The target is a blue (type 1) copper domain-containing protein from Xanthomonadales. Its site is a group of β-strands and their neighbouring loops, where hydrophobic side chains lie among arginines and other polar residues.

Target sequence: MPFPSARIALFACALACSGGSGGALAAVHVVTANPDMTFTPATLTIHQYDIVRFVNGGGLHNVRADDGSFVCALDCNLHTAPSAQPWQVSRQFNRLGTLGYYCEQHGDTSSGMRGTIIVIDRVFVDGFDSAGD

Starting binder, a 70-residue minibinder: MEELDRLAIVVLENLRRERGADMSFIIPKDEGGNPYAIVILTFKDGSVYRYIYKINDDDTLTLKSKVRIQ

Computed backbone of the complex, before any changes:
């Protein structure tokens, strides 16, 4: 498996090149875990490559994807257990389709404290990827 | 809150070319109160890497640590 280091130009080519961002920027969407054991919004539609920031607004929560692609609370690596701290984590979603998730304390893959992210193609409308137009 | 949104976009734009990997990240503050990024990339073969980036004043990222964690 090639490490990102073999593609250093991809990481090191941060916007220092003359190709400044003339196109649409990814959007940030917020999903809040609530004291009443809900996620707000419960269903969120985003474009491919957008960011969702999961925020604990109160209560003992984490977020676990139905497909196992992530588990997050204080971080998305070593400190993923449900936590009452006011944690915030960001995740870019690039795979199209519908992804369910839940709080491990208050839900599971079929019931309880659950939410849904729907990822649609960024270029679905062919050439319209600017949010400001 | 608005600064965290901006910094999230900075991280995303600097790491845009990793579209084939799942990316999760947080933006904690160091001992001096300066934000930095901890990024988890999960590749299709199941490998997982943790990157730590300094976020520069010009909105570029400087890699400080890269560790395979799975």
């Amino acid at each position: 498996m090639p490490f990102p280091s073999a593609r250093i130009a991809l990481f090191a080519c941060a916007l220092a090149c003359s190709g400044g961002s003339g196109g649409a920027l990814a959007a940030v969407h917020v999903v809040t875990a609530n004291p009443d054991m809900t996620f707000t919004p419960a269903t969120l539609t985003i474009h491919q490559y957008d960011i969702v920031r999961f925020v604990n607004g109160g209560g003992l929560h984490n977020v676990r994807a139905d497909d196992g692609s992530f588990v997050c609370a204080l971080d998305c690596n070593l400190h993923t257990a449900p936590s009452a701290q006011p944690w915030q984590v960001s995740r870019q979603f690039n795979r199209l389709g519908t992804l369910g998730y839940y709080c491990e304390q208050h839900g599971d893959t079929s019931s309880g404290m659950r939410g849904t992210i729907i990822v649609i193609d960024r270029v679905f409308v062919d050439g319209f990827d600017s949010a400001g137009d | 809150m608005e600064e965290l949104d901006r910094l999230a976009i900075v991280v995303l734009e600097n790491l845009r070319r990793e579209r084939g990997a799942d990316m999760s990240f947080i933006i904690p503050k160091d001992e001096g109160g300066n934000p930095y990024a901890i990024v988890i990339l999960t590749f299709k073969d199941g490998s997982v890497y943790r990157y730590i980036y300094k976020i520069n004043d010009d909105d570029t990222l400087t890699l400080k640590s890269k560790v395979r964690i799975q």

At the start, the binder's first helix lies against target V28, I51 and R53, and its first strand pairs with the backbone of target S90 and Q92. Its other strands reach target N77. Each variant is built from and compared with the incumbent, the best design so far. None of these binders has been made or tested; all structures and binding effects are predictions.

## Variant 1: S24H, R50N

Relative to the incumbent, S24H with R50N is predicted to strongly disfavor complex formation. Binder S24, in the first strand, rests against target C76 and hydrogen-bonds to target R91, while binder R50, in the third, hydrogen-bonds to target N77. The variant cannot be placed reliably on the target. Histidine may be too bulky, or asparagine too short, but the two effects cannot be separated.

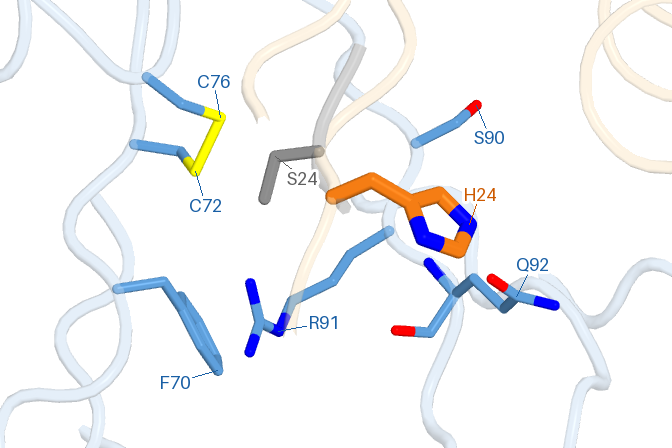
S24H laid onto the earlier design's pose, with the old side chain gray, the new one orange, and target residues including C76 and R91 blue. The close-ups each come from a single predicted structure, whose polar contacts are dashed; the description keeps to bonds found in a majority of the models.

## Variant 2: S24T

Introducing S24T into the binder leaves its predicted affinity about unchanged. In a shifted pose, threonine still touches target C76 and leans on target R91 instead of hydrogen-bonding to it. There appears to be room for an extra methyl group, but no reward for it, and serine stays.

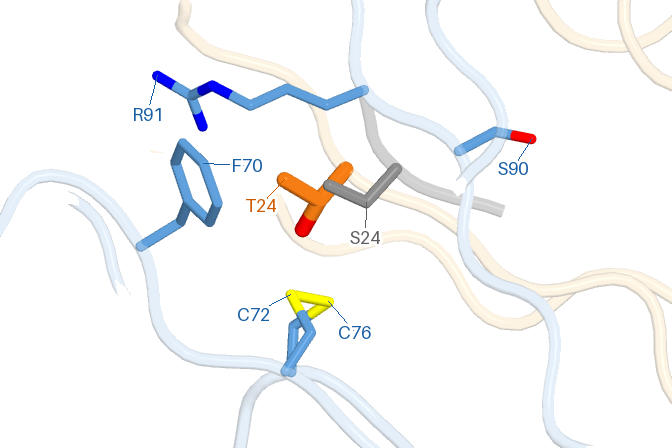
S24T beside target C72, C76 and R91.

## Variant 3: I9L, Y49K, R50T

As for I9L, Y49K and R50T, the binder ends up binding worse in the prediction. Binder I9 sits on the helix against target A26 and V28. In the binder's third strand, Y49 has no lasting contact and R50 bonds to target N77. With no dependable pose for the variant, the cause is uncertain.

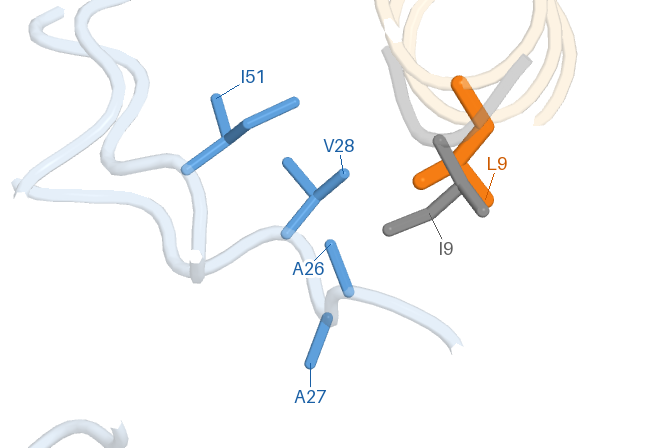
I9L near target A26, V28 and I51.

## Variant 4: Y51R

Judged against the incumbent, the Y51R variant's predicted hold on the target is firmer. Neither tyrosine nor arginine at this third-strand position keeps a contact with the target. The pose shifts, and binder S24 trades its hydrogen bond to target R91 for packing, but these contacts do not explain the gain. Y51R is carried forward.

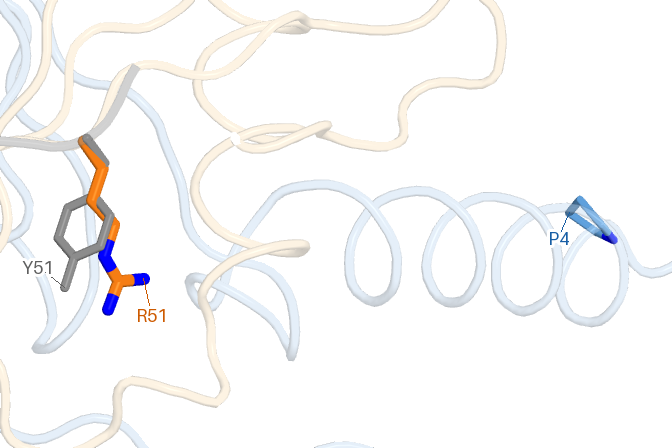
Y51R with target P4.

## Variant 5: R19K, A21K, F25H

For the variant with R19K, A21K and F25H, computed affinity falls sharply. In the loop before the binder's first strand, R19 has no stable partner in the incumbent, and A21 makes a backbone hydrogen bond to target N94. Binder F25 pairs with the backbone of target S90 and lies against target I51 and S90. A polar histidine may suit that partly hydrophobic spot poorly, but the variant has no trustworthy pose and any of the changes could be responsible.

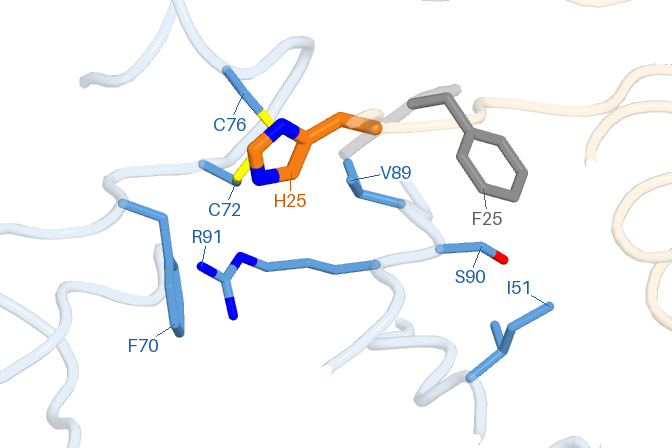
F25H among target I51, V89, S90 and R91.

## Variant 6: R19F

When you put R19F into the binder, predicted affinity drops steeply. The loop arginine has no persistent contact to lose, and the phenylalanine variant finds no convincing pose, so contacts offer no explanation. The loop may need a polar or charged side chain here.

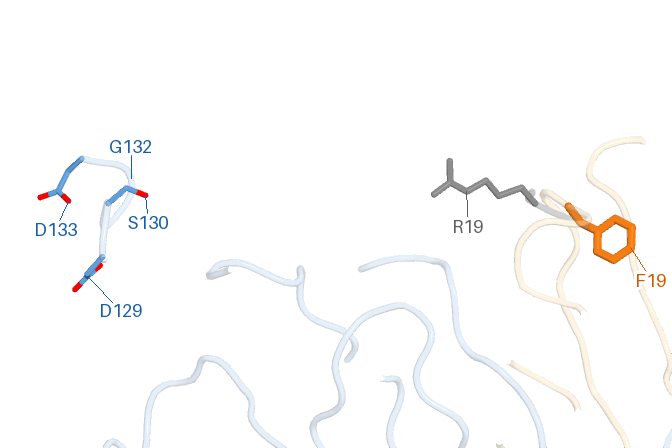
R19F with target D129, S130 and D133.

## Variant 7: R16N, R19S, D22E

Relative to the incumbent, R16N, R19S and D22E together seem to strongly disfavor the modelled complex. Neither binder loop arginine holds a steady contact, whereas D22, in the binder's first strand, forms salt bridges with target R91 and R95. The variant's pose is unresolved. Glutamate keeps the negative charge, and R19 has already proved sensitive on its own, so its loss is a plausible contributor.

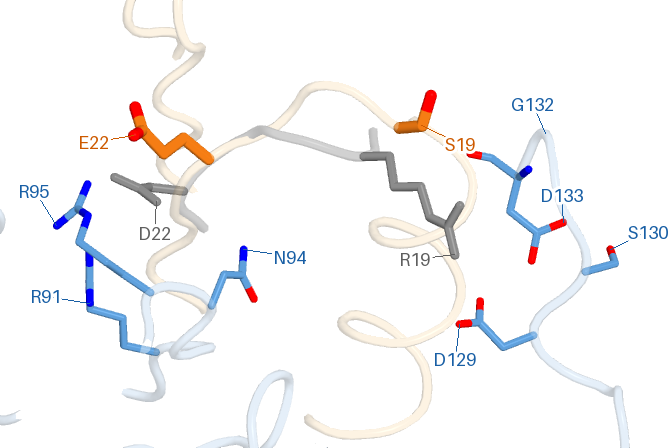
D22E and R19S laid onto the earlier design's pose, with target R91, N94, R95 and D133.

## Variant 8: L12V, G32D

Introducing L12V and G32D greatly increases the binder's predicted affinity. On the helix, valine touches target I51 and Q92 just as leucine does, while binder loop position 32 has no steady contact either way. Binder A8, I9 and R19 gain contacts with target I51, L25 and Y49 respectively, and binder M23, S24 and F25 lose some packing. The smaller valine may let the helix settle closer, though its effect is not isolated. Both changes are carried forward.

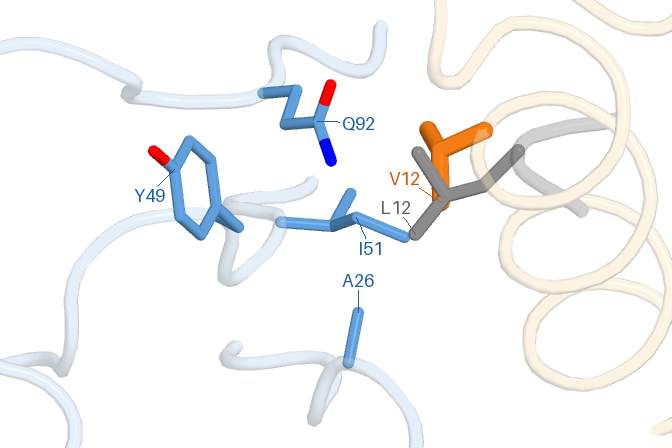
L12V beside target Y49, I51 and Q92.

## Variant 9: E13I, K44Q

As for E13I with K44Q, the binder is expected to end up binding worse. On the helix, binder E13 lies against target L25; isoleucine only grazes target L15, and binder I9 also loses touch with target L25. Binder loop position 44 has no regular partner before or after. The lost helix packing is a possible cause.

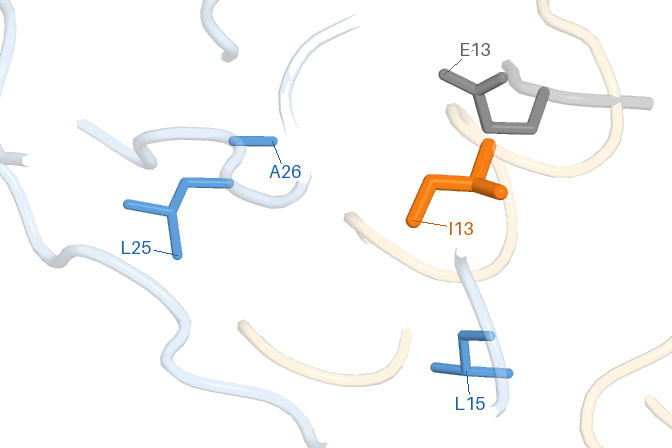
E13I with target L15, L25 and A26.

## Variant 10: R19Q, D22K

Judged against the incumbent, the variant with R19Q and D22K has a far looser modelled hold. Glutamine preserves the packing against target Y49 and the backbone hydrogen bond to target N94. Lysine gives up the salt bridges to target R91 and R95 and touches target S69 instead, and binder A21 loses its bond to target N94. A positive charge near these arginines is probably unfavorable, although R19Q may also contribute.

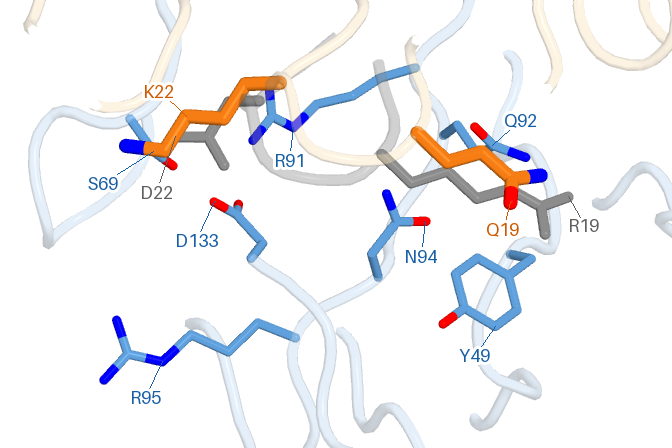
R19Q and D22K with target Y49, S69, R91, N94 and R95.

## Variant 11: E2I, L4E, F25M

For the variant with E2I, L4E and F25M, predicted affinity rises. Near the binder's N-terminus, position 2 swaps a salt bridge with target R53 for packing against it. Binder position 4, on the helix, moves from target R53 to Q88, and binder D5 adds packing to its own salt bridge with target R53. Methionine keeps the backbone pairing and packing with target S90, while binder I9 loses target L25. A closer fit around the arginine may explain the gain, but no single change can be credited. All three are carried forward.

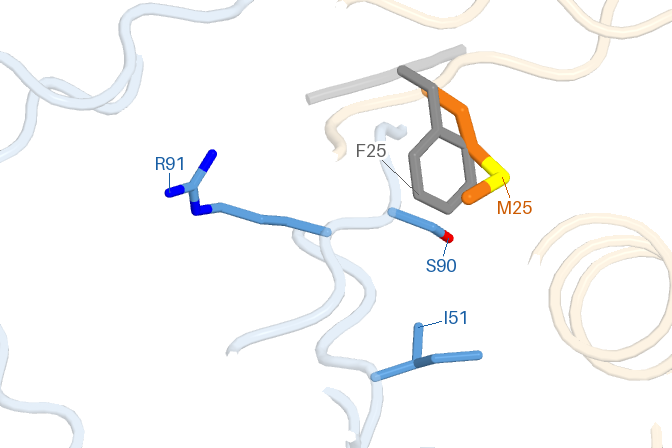
F25M beside target I51, S90 and R91.

## Variant 12: E4Q, D5M

When you put E4Q and D5M into the binder, computed affinity falls a long way. Both remove a negative charge from the helix. Methionine still meets target V28 but cannot form the salt bridge with target R53, and glutamine leaves target Q88 to merely brush that arginine. The pose shifts, parting binder I2 from target R53 and binder I69 from target N77. This suggests that target R53 needs an acidic partner.

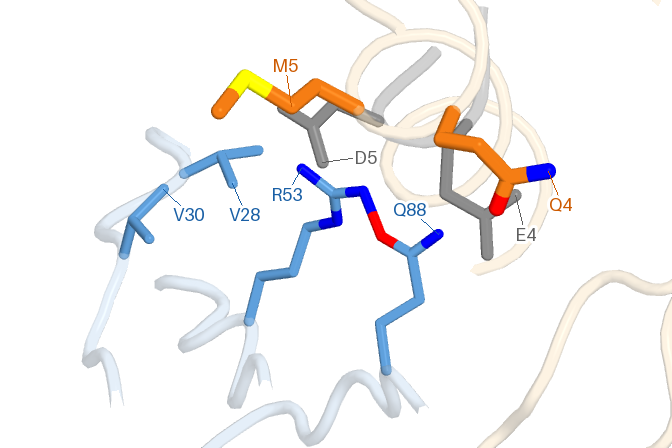
D5M and E4Q with target V28, R53 and Q88.

## Variant 13: M1F, D22Y

Relative to the incumbent, M1F with D22Y is computed to weigh heavily against complex formation. Binder position 1 has no steady contact in either form. Tyrosine loses the aspartate's salt bridges to target R91 and R95, finds no replacement, and the binder adopts a different pose. A bulky, uncharged ring may fit poorly here, although M1F is not ruled out.

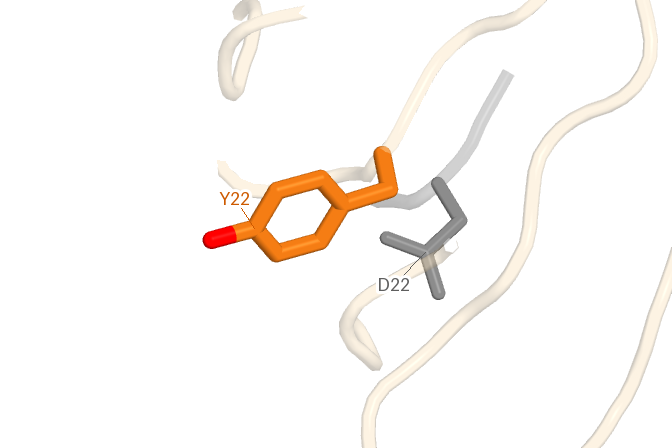
D22Y with the old binder laid onto the new pose and no target residue close enough to draw.

## Variant 14: I9V, D22E

Introducing I9V and D22E leaves predicted affinity roughly where it is. Binder I9 rests on target V28, whereas the shorter valine only skims target A26, V28 and I51. Glutamate retains the salt bridges to target R91 and R95, which probably explains why it is tolerated. Neither change is kept.

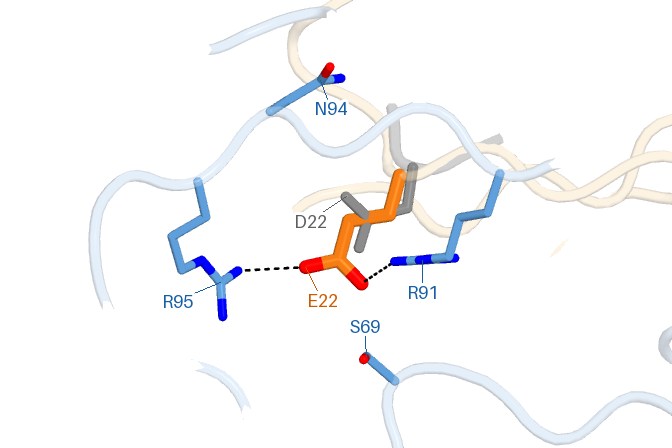
D22E with target S69, R91, N94 and R95.

## Variant 15: V12Q, D22M

As for V12Q with D22M, the binder is predicted to bind about as well as before. Methionine forfeits the salt bridges to target R91 and R95 and touches target S69. Glutamine stays against target I51 and adds hydrogen bonds to target Q92 and the backbone of target Y49. Binder R19 and G20 also gain backbone hydrogen bonds, to target Q92 and N94 respectively. These bonds may offset the lost charge pairing, so an acid at binder position 22 does not appear indispensable. The incumbent stays.

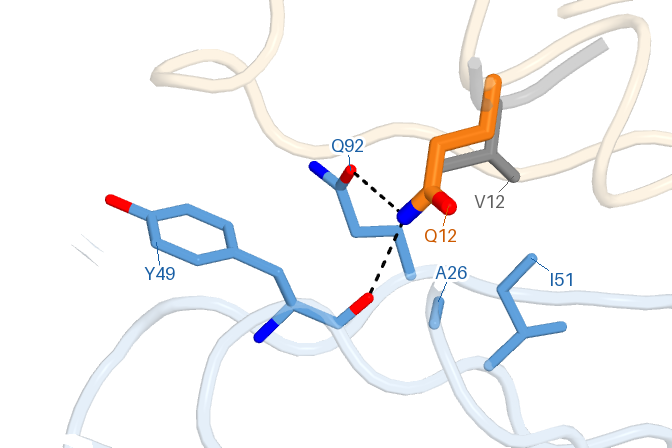
V12Q beside target Y49, I51 and Q92.

## Variant 16: D5E, D22E, D57N

Judged against the incumbent, the variant with D5E, D22E and D57N has a much looser predicted hold. Binder E5 keeps the aspartate's contacts with target V28 and R53, but the pose shifts. Binder E22 bridges to target R91 without R95, and binder E4 leaves target Q88. Binder loop position 57 has no stable contact either way. Since D22E is tolerated alongside I9V, the longer acid at position 5 may be displacing the helix, though D57N or the combination could also matter.

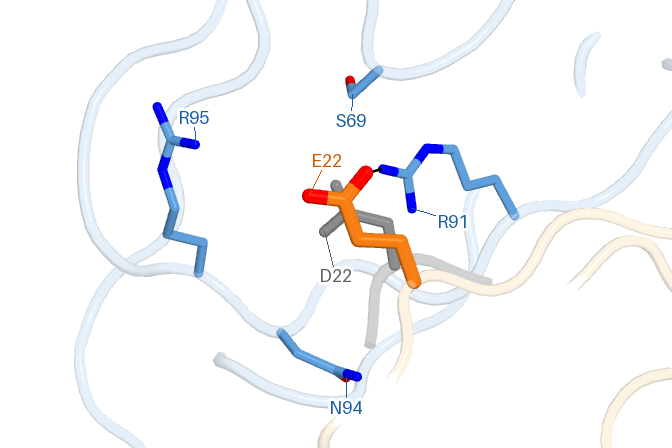
D22E near target R91, N94 and R95.

## Variant 17: A8Y

For the A8Y variant, expected affinity falls far below the incumbent's. On the helix, alanine makes only glancing contact with target I51 and S90. Tyrosine presses against target R53 and S90, and binder E4 gains a hydrogen bond to target Q88, but binder I2 and D5 lose their packing against target R53. The ring appears to disrupt a better arrangement around that arginine, despite making contacts of its own.

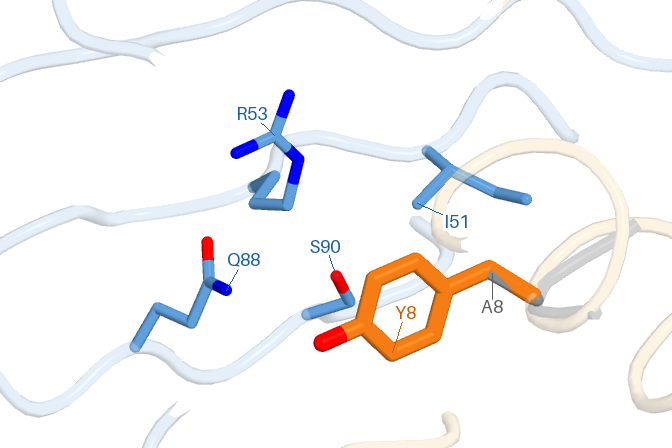
A8Y with the old binder laid onto the new pose, near target I51, R53, Q88 and S90.

## The best design

The best design is variant 11, which carries E2I, L4E, L12V, F25M, G32D and Y51R. It is predicted to bind far better than the start, and its interface is modelled with confidence.

Final sequence: MIEEDRLAIVVVENLRRERGADMSMIIPKDEDGNPYAIVILTFKDGSVYRRIYKINDDDTLTLKSKVRIQ

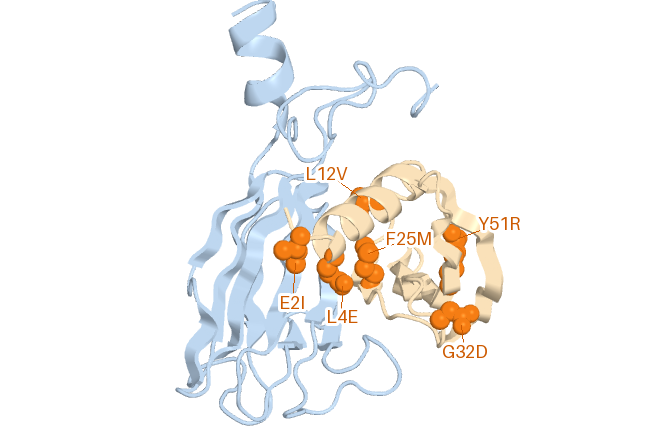
The whole final complex, with the target pale blue, the binder pale orange, and side chains that differ from the start as orange spheres.

## What the target wants

The predictions favor a binder whose first strand pairs, through positions 23 and 25, with the backbone of target Q92 and S90. Methionine or phenylalanine serves at binder position 25, and a small serine or threonine at 24. Binder I26 covers target D75 and V89, while binder I40 and I69 meet target N77.

On the helix, they favor aspartate at position 5 against target R53, supported by binder I2, along with a small residue at 8 and isoleucine or valine at 9. Valine at binder position 12 suits target I51 and Q92. An acid at binder position 22 pairs with target R91 and R95, and its loss is tolerated only in the variant that adds hydrogen bonds through binder Q12. Arginine is favored at binder positions 19 and 51, for reasons the contacts leave unclear.

The predictions argue most directly against aromatic rings at binder positions 8 and 19. With less certainty, because the changes come in groups, they also argue against lysine or tyrosine at 22, histidine at 24 or 25, and removing or lengthening the acid at 5.